The target was a thioredoxin family protein from Microbacteriaceae bacteria, or possibly one domain of it, with this sequence: MRVEILHIEDCANWEEAALRVRTALAVTGHEDATIIITTLRTQEDAARVAFAGSPTITVDGQDLFPTDGGTTDLACRIYFTPSGLAGLPTVGQLTEAIGHRRIGGARVGGATS

The site lay mostly on loops. It included a polar stretch from Asp10 to Asn13, Glu16 on the adjoining helix, and a more hydrophobic run from Ala75 to Leu88.

The starting design was a helical minibinder of 71 residues: GSRYFQNLARAFSRAAAQLGLDREEYEESFEGFFENLPDSMKEDLEDPDERREFRQDFEDFWDEYERKRNQ

Every structure and effect on binding described here was a computational estimate, presumably a sensible one, and none was measured. Each mutant was made from the best design so far and compared with it.

Predicted binding deteriorated after S29D. The change put a negative charge in place of a small hydroxyl on the binder's second helix. Neither the starting design nor the mutant could be placed reliably on the target, so no contact explained the loss.

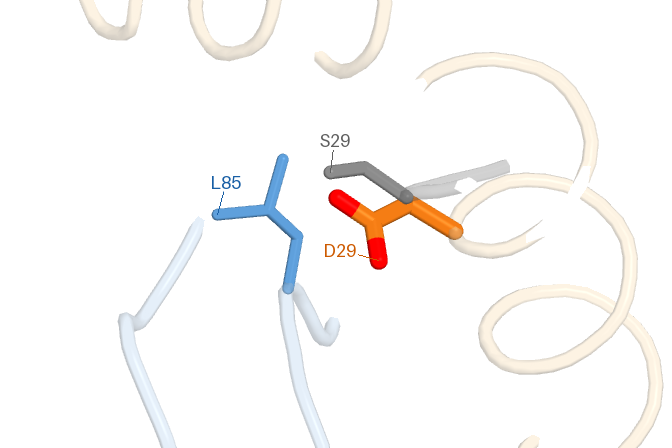
S29D near target Leu85, with the old side chain in gray, the new one in orange and the target in blue. Throughout, dashed lines are the polar contacts of just the one model drawn; the text follows the consensus of the predictions, so the two can differ.

The Y4A variant showed essentially unchanged binding in the model. With the large ring gone from the first helix, binder Ala4 grazed target Asp10 and Cys76. A pose had emerged, but it brought no clear advantage and the change was dropped.

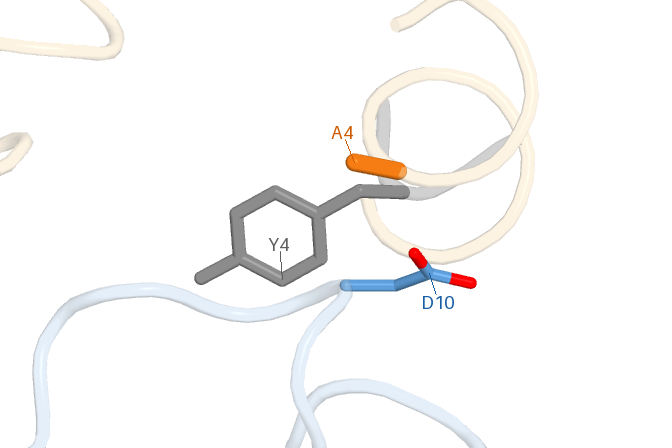
Y4A near target Asp10, with the old binder laid onto the new pose.

The F12I variant's predicted affinity sank below that of the starting design. A branched side chain replaced an aromatic one on the first helix. Both poses were uncertain, though the result suggested that hydrophobicity alone could not substitute for the ring.

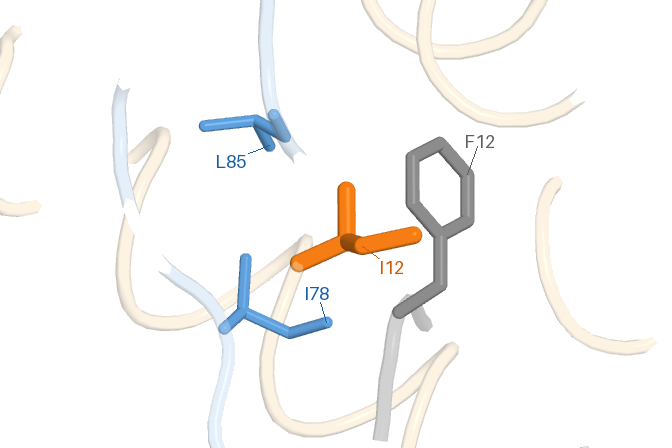
F12I beside target Ile78 and Leu85.

In mutant A11S, computed binding was preserved. Serine added only a hydroxyl to this first-helix position, and the binder still had no well-defined place on the target. The starting design remained the best so far.

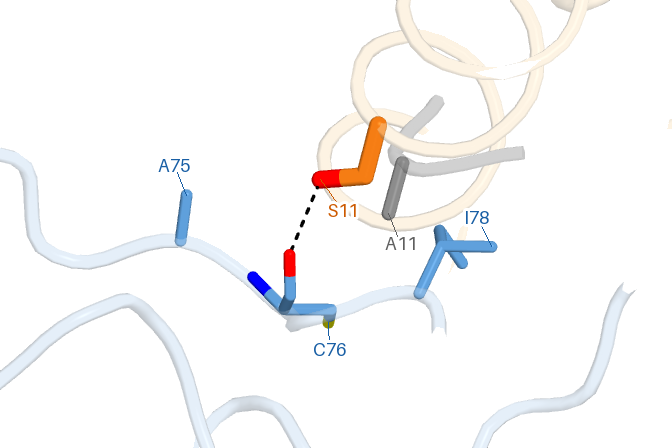
A11S with target Ala75, Cys76 and Ile78.

Y4S/A15T amounted to a predicted upgrade to binding. Where the pose had been uncertain, binder Ser4 now hydrogen bonded to the backbone of target Asp10, and binder Thr15 rested against target Ile78, Phe80 and Leu85. Threonine has a methyl group that can nestle among such hydrophobic side chains, while serine suits exposed backbone. The first helix thus seemed anchored near both ends. Neither change was tested alone, so the credit could not be divided, and both were carried forward.

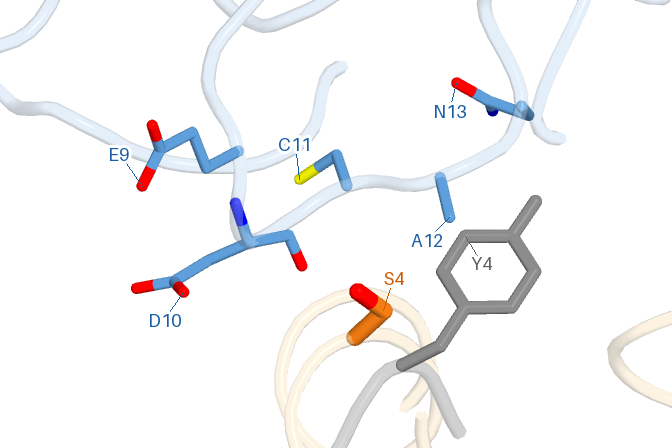
Y4S with target Glu9, Asp10, Cys11, Ala12 and Asn13.

Versus the best design so far, F12N was predicted to bind far worse. Binder Phe12 had leaned on target Leu85, and with asparagine there the defined pose vanished. A small polar amide was probably a poor partner for leucine, and the earlier loss with isoleucine also pointed to a preference for the ring.

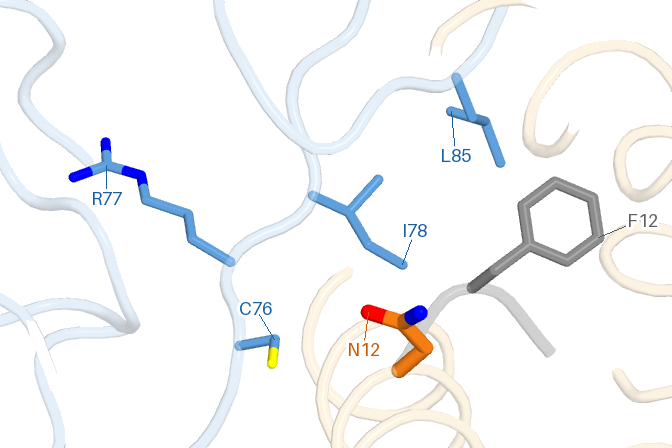
F12N with target Cys76, Arg77, Ile78 and Leu85.

Modelled binding improved after M41Q. On the binder's third helix, Met41 had made no consistent contact, whereas Gln41 hydrogen bonded to target Asn13. Glutamine has about the reach of methionine but ends in an amide, which plausibly suited this polar part of the site. The change was kept.

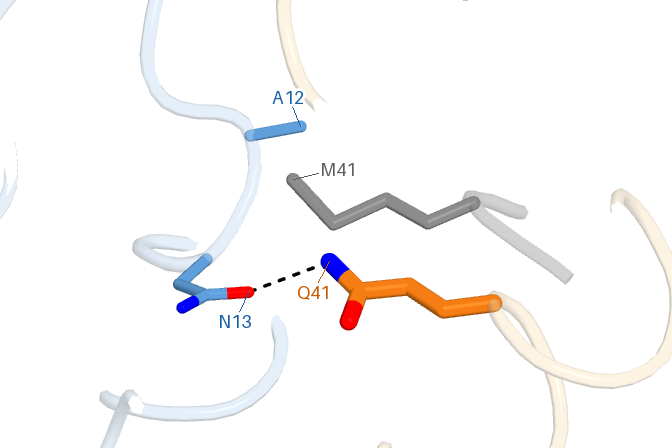
M41Q beside target Ala12 and Asn13.

The Q18R variant showed reduced binding in the prediction. Neither glutamine nor the positively charged arginine engaged the target consistently from this spot late in the first helix, so the contacts left the decline unexplained.

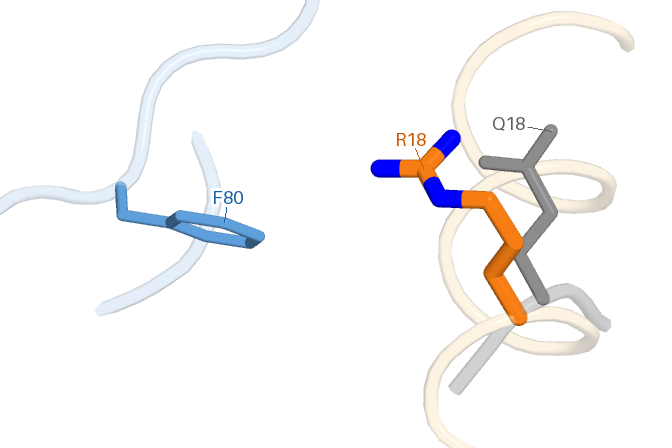
Q18R near target Phe80.

The expected affinity of L8Q/F12G fell below that of the best design so far. On the first helix, binder Leu8 had lain against target Cys76, and binder Phe12 against target Leu85. The mutant took a different pose, in which its Gln8 met target Arg77 and Ile78 and hydrogen bonded to the latter's backbone, while its Gly12 only brushed target Phe80. The new contacts apparently did not repay the loss of the hydrophobic side chains, and glycine may also have loosened the helix.

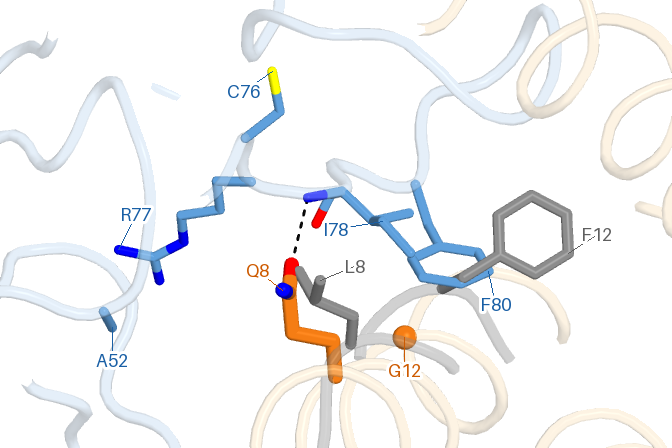
L8Q/F12G with target Ala52, Cys76, Arg77, Ile78 and Phe80, the old binder laid onto the new pose.

In mutant A11Y/L19F, predicted binding was greatly diminished. Binder Ala11 had fitted against target Cys76 and Ile78, and binder Leu19, farther along the first helix, against target Phe80 and Leu85. With both enlarged, no reliable pose remained. Crowding was a likely cause, though either ring could have been responsible.

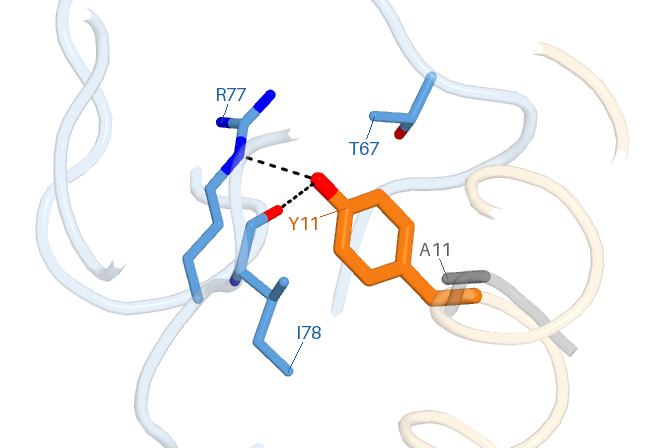
A11Y with target Thr67, Arg77 and Ile78, the old binder laid onto the new pose.

A11W was a large downgrade to computed binding. The fit of the binder's alanine against target Cys76 and Ile78 gave way to an uncertain pose. This time a bulky residue at position 11 was enough by itself, presumably because the helix lay too close to the target to accommodate tryptophan.

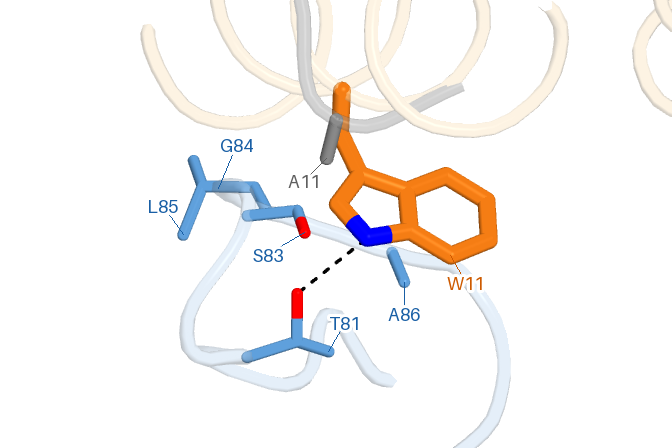
A11W with target Thr81, Ser83, Gly84, Leu85 and Ala86, the old binder laid onto the new pose.

Against the best design so far, A11G was expected to bind far worse. Removing the methyl group that touched target Cys76 and Ile78 also cost the binder its defined pose. Alanine seemed to fill a small space while supporting the helix, and glycine does neither well. Serine had been tolerated, but only in a design with no settled pose to lose.

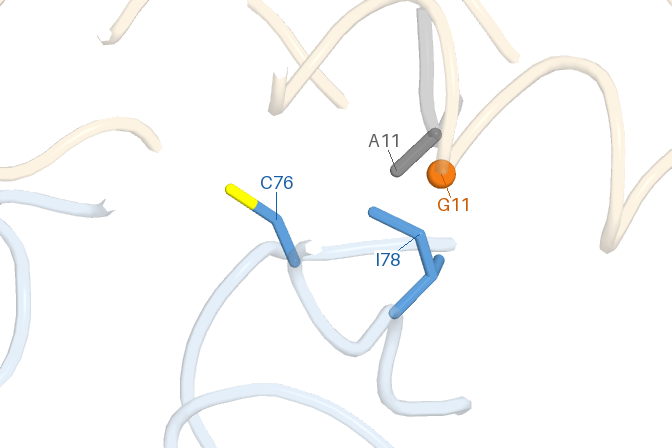
A11G beside target Cys76 and Ile78.

Predicted binding weakened after P38D. Binder Pro38, in the loop between the second and third helices, had rested on target Glu16, and aspartate kept that contact. Bringing two negative charges together may have been the cost.

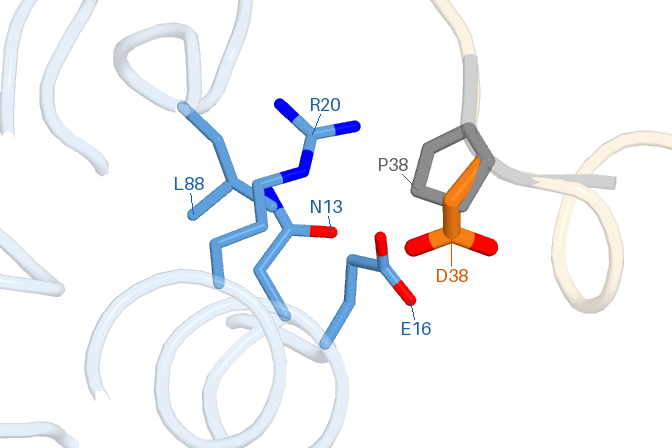
P38D with target Asn13, Glu16, Arg20 and Leu88.

The P38T variant showed improved binding in the model. Threonine, uncharged like proline, still sat against target Glu16, and nearby binder Asn36 gained a hydrogen bond to the backbone of target Leu85. Releasing proline's rigid ring without adding a charge may have let the end of the second helix settle more snugly. This became the best design so far.

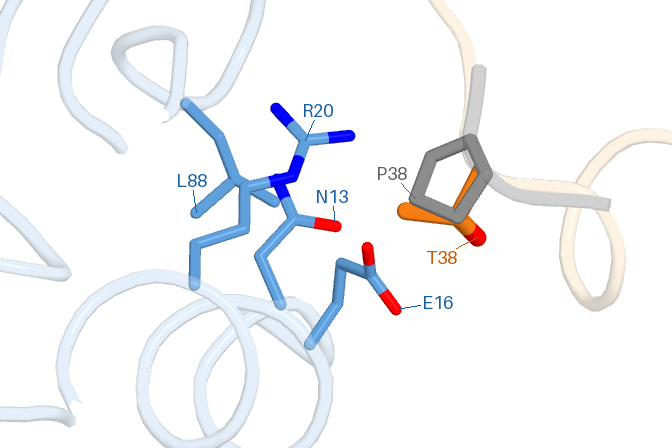
P38T with target Asn13, Glu16, Arg20 and Leu88.

The N36Y variant's computed affinity sank far below that of the best design so far. Binder Asn36 had hydrogen bonded to the backbone of target Ser83 and Leu85 and to the Ser83 side chain, while touching target Ala86. Tyrosine left the binder without a dependable pose. A compact amide can both donate and accept hydrogen bonds at close range, an arrangement the long aromatic side chain probably could not reproduce.

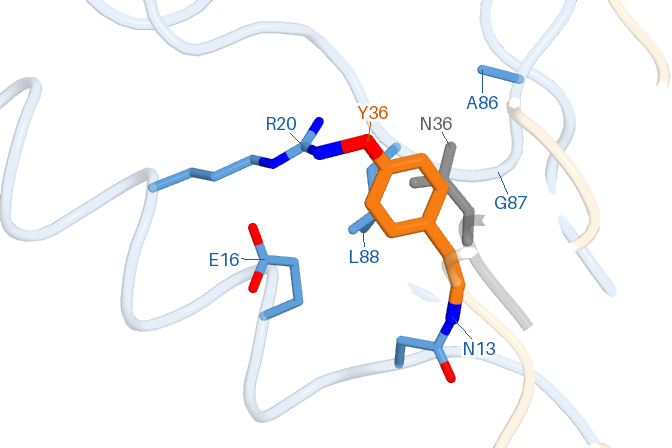
N36Y with target Asn13, Glu16, Arg20, Ala86, Gly87 and Leu88, the old binder laid onto the new pose.

In mutant G1S, predicted binding was enhanced. Neither glycine nor serine at the binder's amino terminus held a lasting contact with the target, so the interface offered no explanation. The change was carried forward.

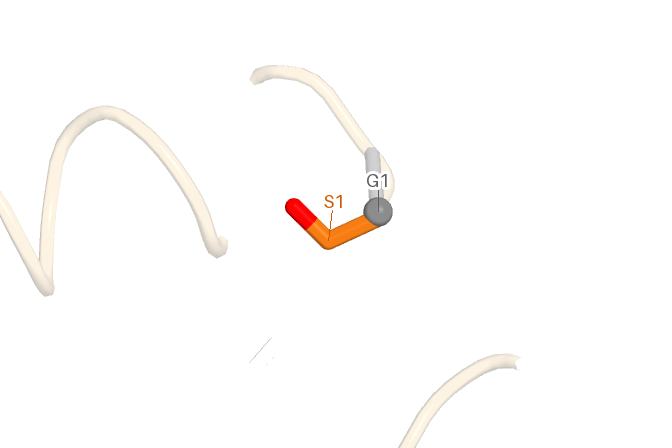
G1S, with no target residue close enough to be drawn.

N36H came out as a steep downgrade to modelled binding. Binder His36 still hydrogen bonded to the side chain of target Ser83 and lay against that residue and Ala86, but asparagine's bonds to the backbone of target Ser83 and Leu85 were gone. A contact gained between binder Leu19 and target Leu85 did not make up for it. Together with the tyrosine result, this suggested that the backbone bonds were what made asparagine valuable.

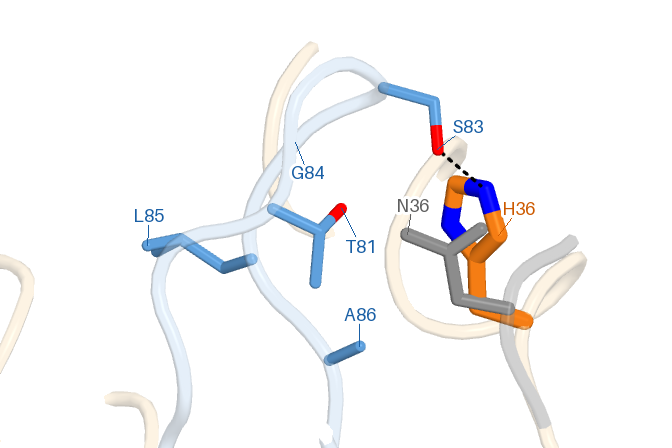
N36H with target Thr81, Ser83, Gly84, Leu85 and Ala86.

Tried again on the best design so far, Q18R was predicted to bind about equally well. As before, neither side chain had a stable contact with the target. The earlier penalty did not recur, for reasons the contacts did not reveal, and glutamine stayed.

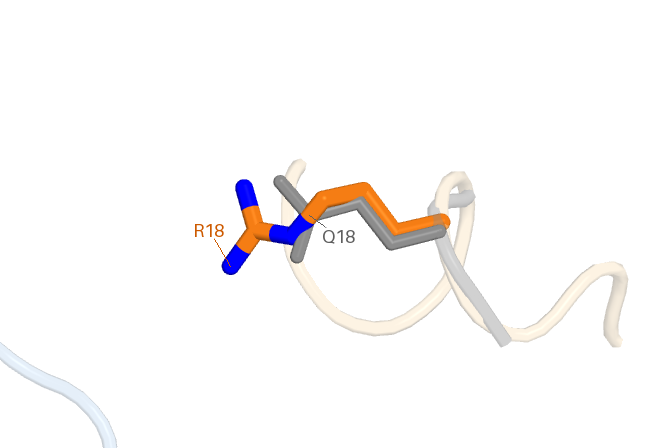
Q18R, with no target residue close enough to be drawn.

The best design overall carried G1S/Y4S/A15T/P38T/M41Q. It had a confidently modelled interface and was predicted to bind far better than the starting design. Its sequence was: SSRSFQNLARAFSRTAAQLGLDREEYEESFEGFFENLTDSQKEDLEDPDERREFRQDFEDFWDEYERKRNQ

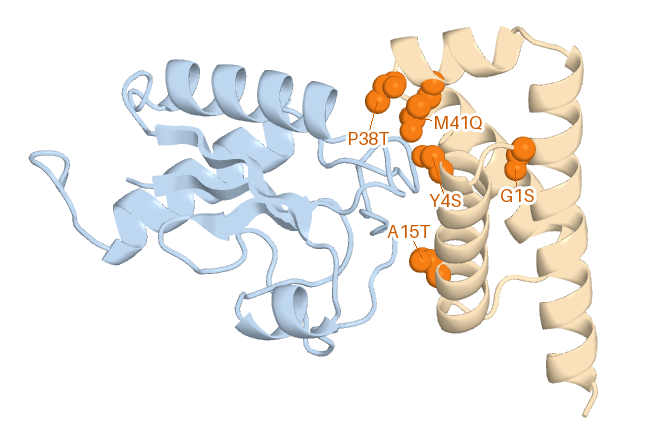
The final complex, with the target in pale blue, the binder in pale orange and the side chains that differ from the start as orange spheres.

The predictions favored a binder that covered the target's hydrophobic loop with closely fitted side chains. On the first helix, that meant a small Ala11 against target Cys76 and Ile78, and an aromatic Phe12 against target Leu85. Binder Thr15 met target Ile78, Phe80 and Leu85, and binder Leu19 met target Phe80. From the second helix, Phe33, which was never varied, covered target Ile78, Leu85 and Ala86.

Around that patch, the predictions favored short polar side chains able to reach the target's backbone. Binder Asn36 was the clearest case, bonding to target Ser83 and Leu85. In the final model, binder Ser4 bonded to the backbone of target Ala12 and binder Asn7 to that of target Asp10, which binder Arg3 also touched. Neutral threonine did best at position 38, beside target Glu16. Binder Gln41 and Ser1 were also favored, although neither held a steady contact in the final complex.

What the predictions argued against was a ring or glycine at binder position 11, loss of the ring at 12, a negative charge facing target Glu16, and a larger residue at 36 that gave up asparagine's hold on the target's backbone.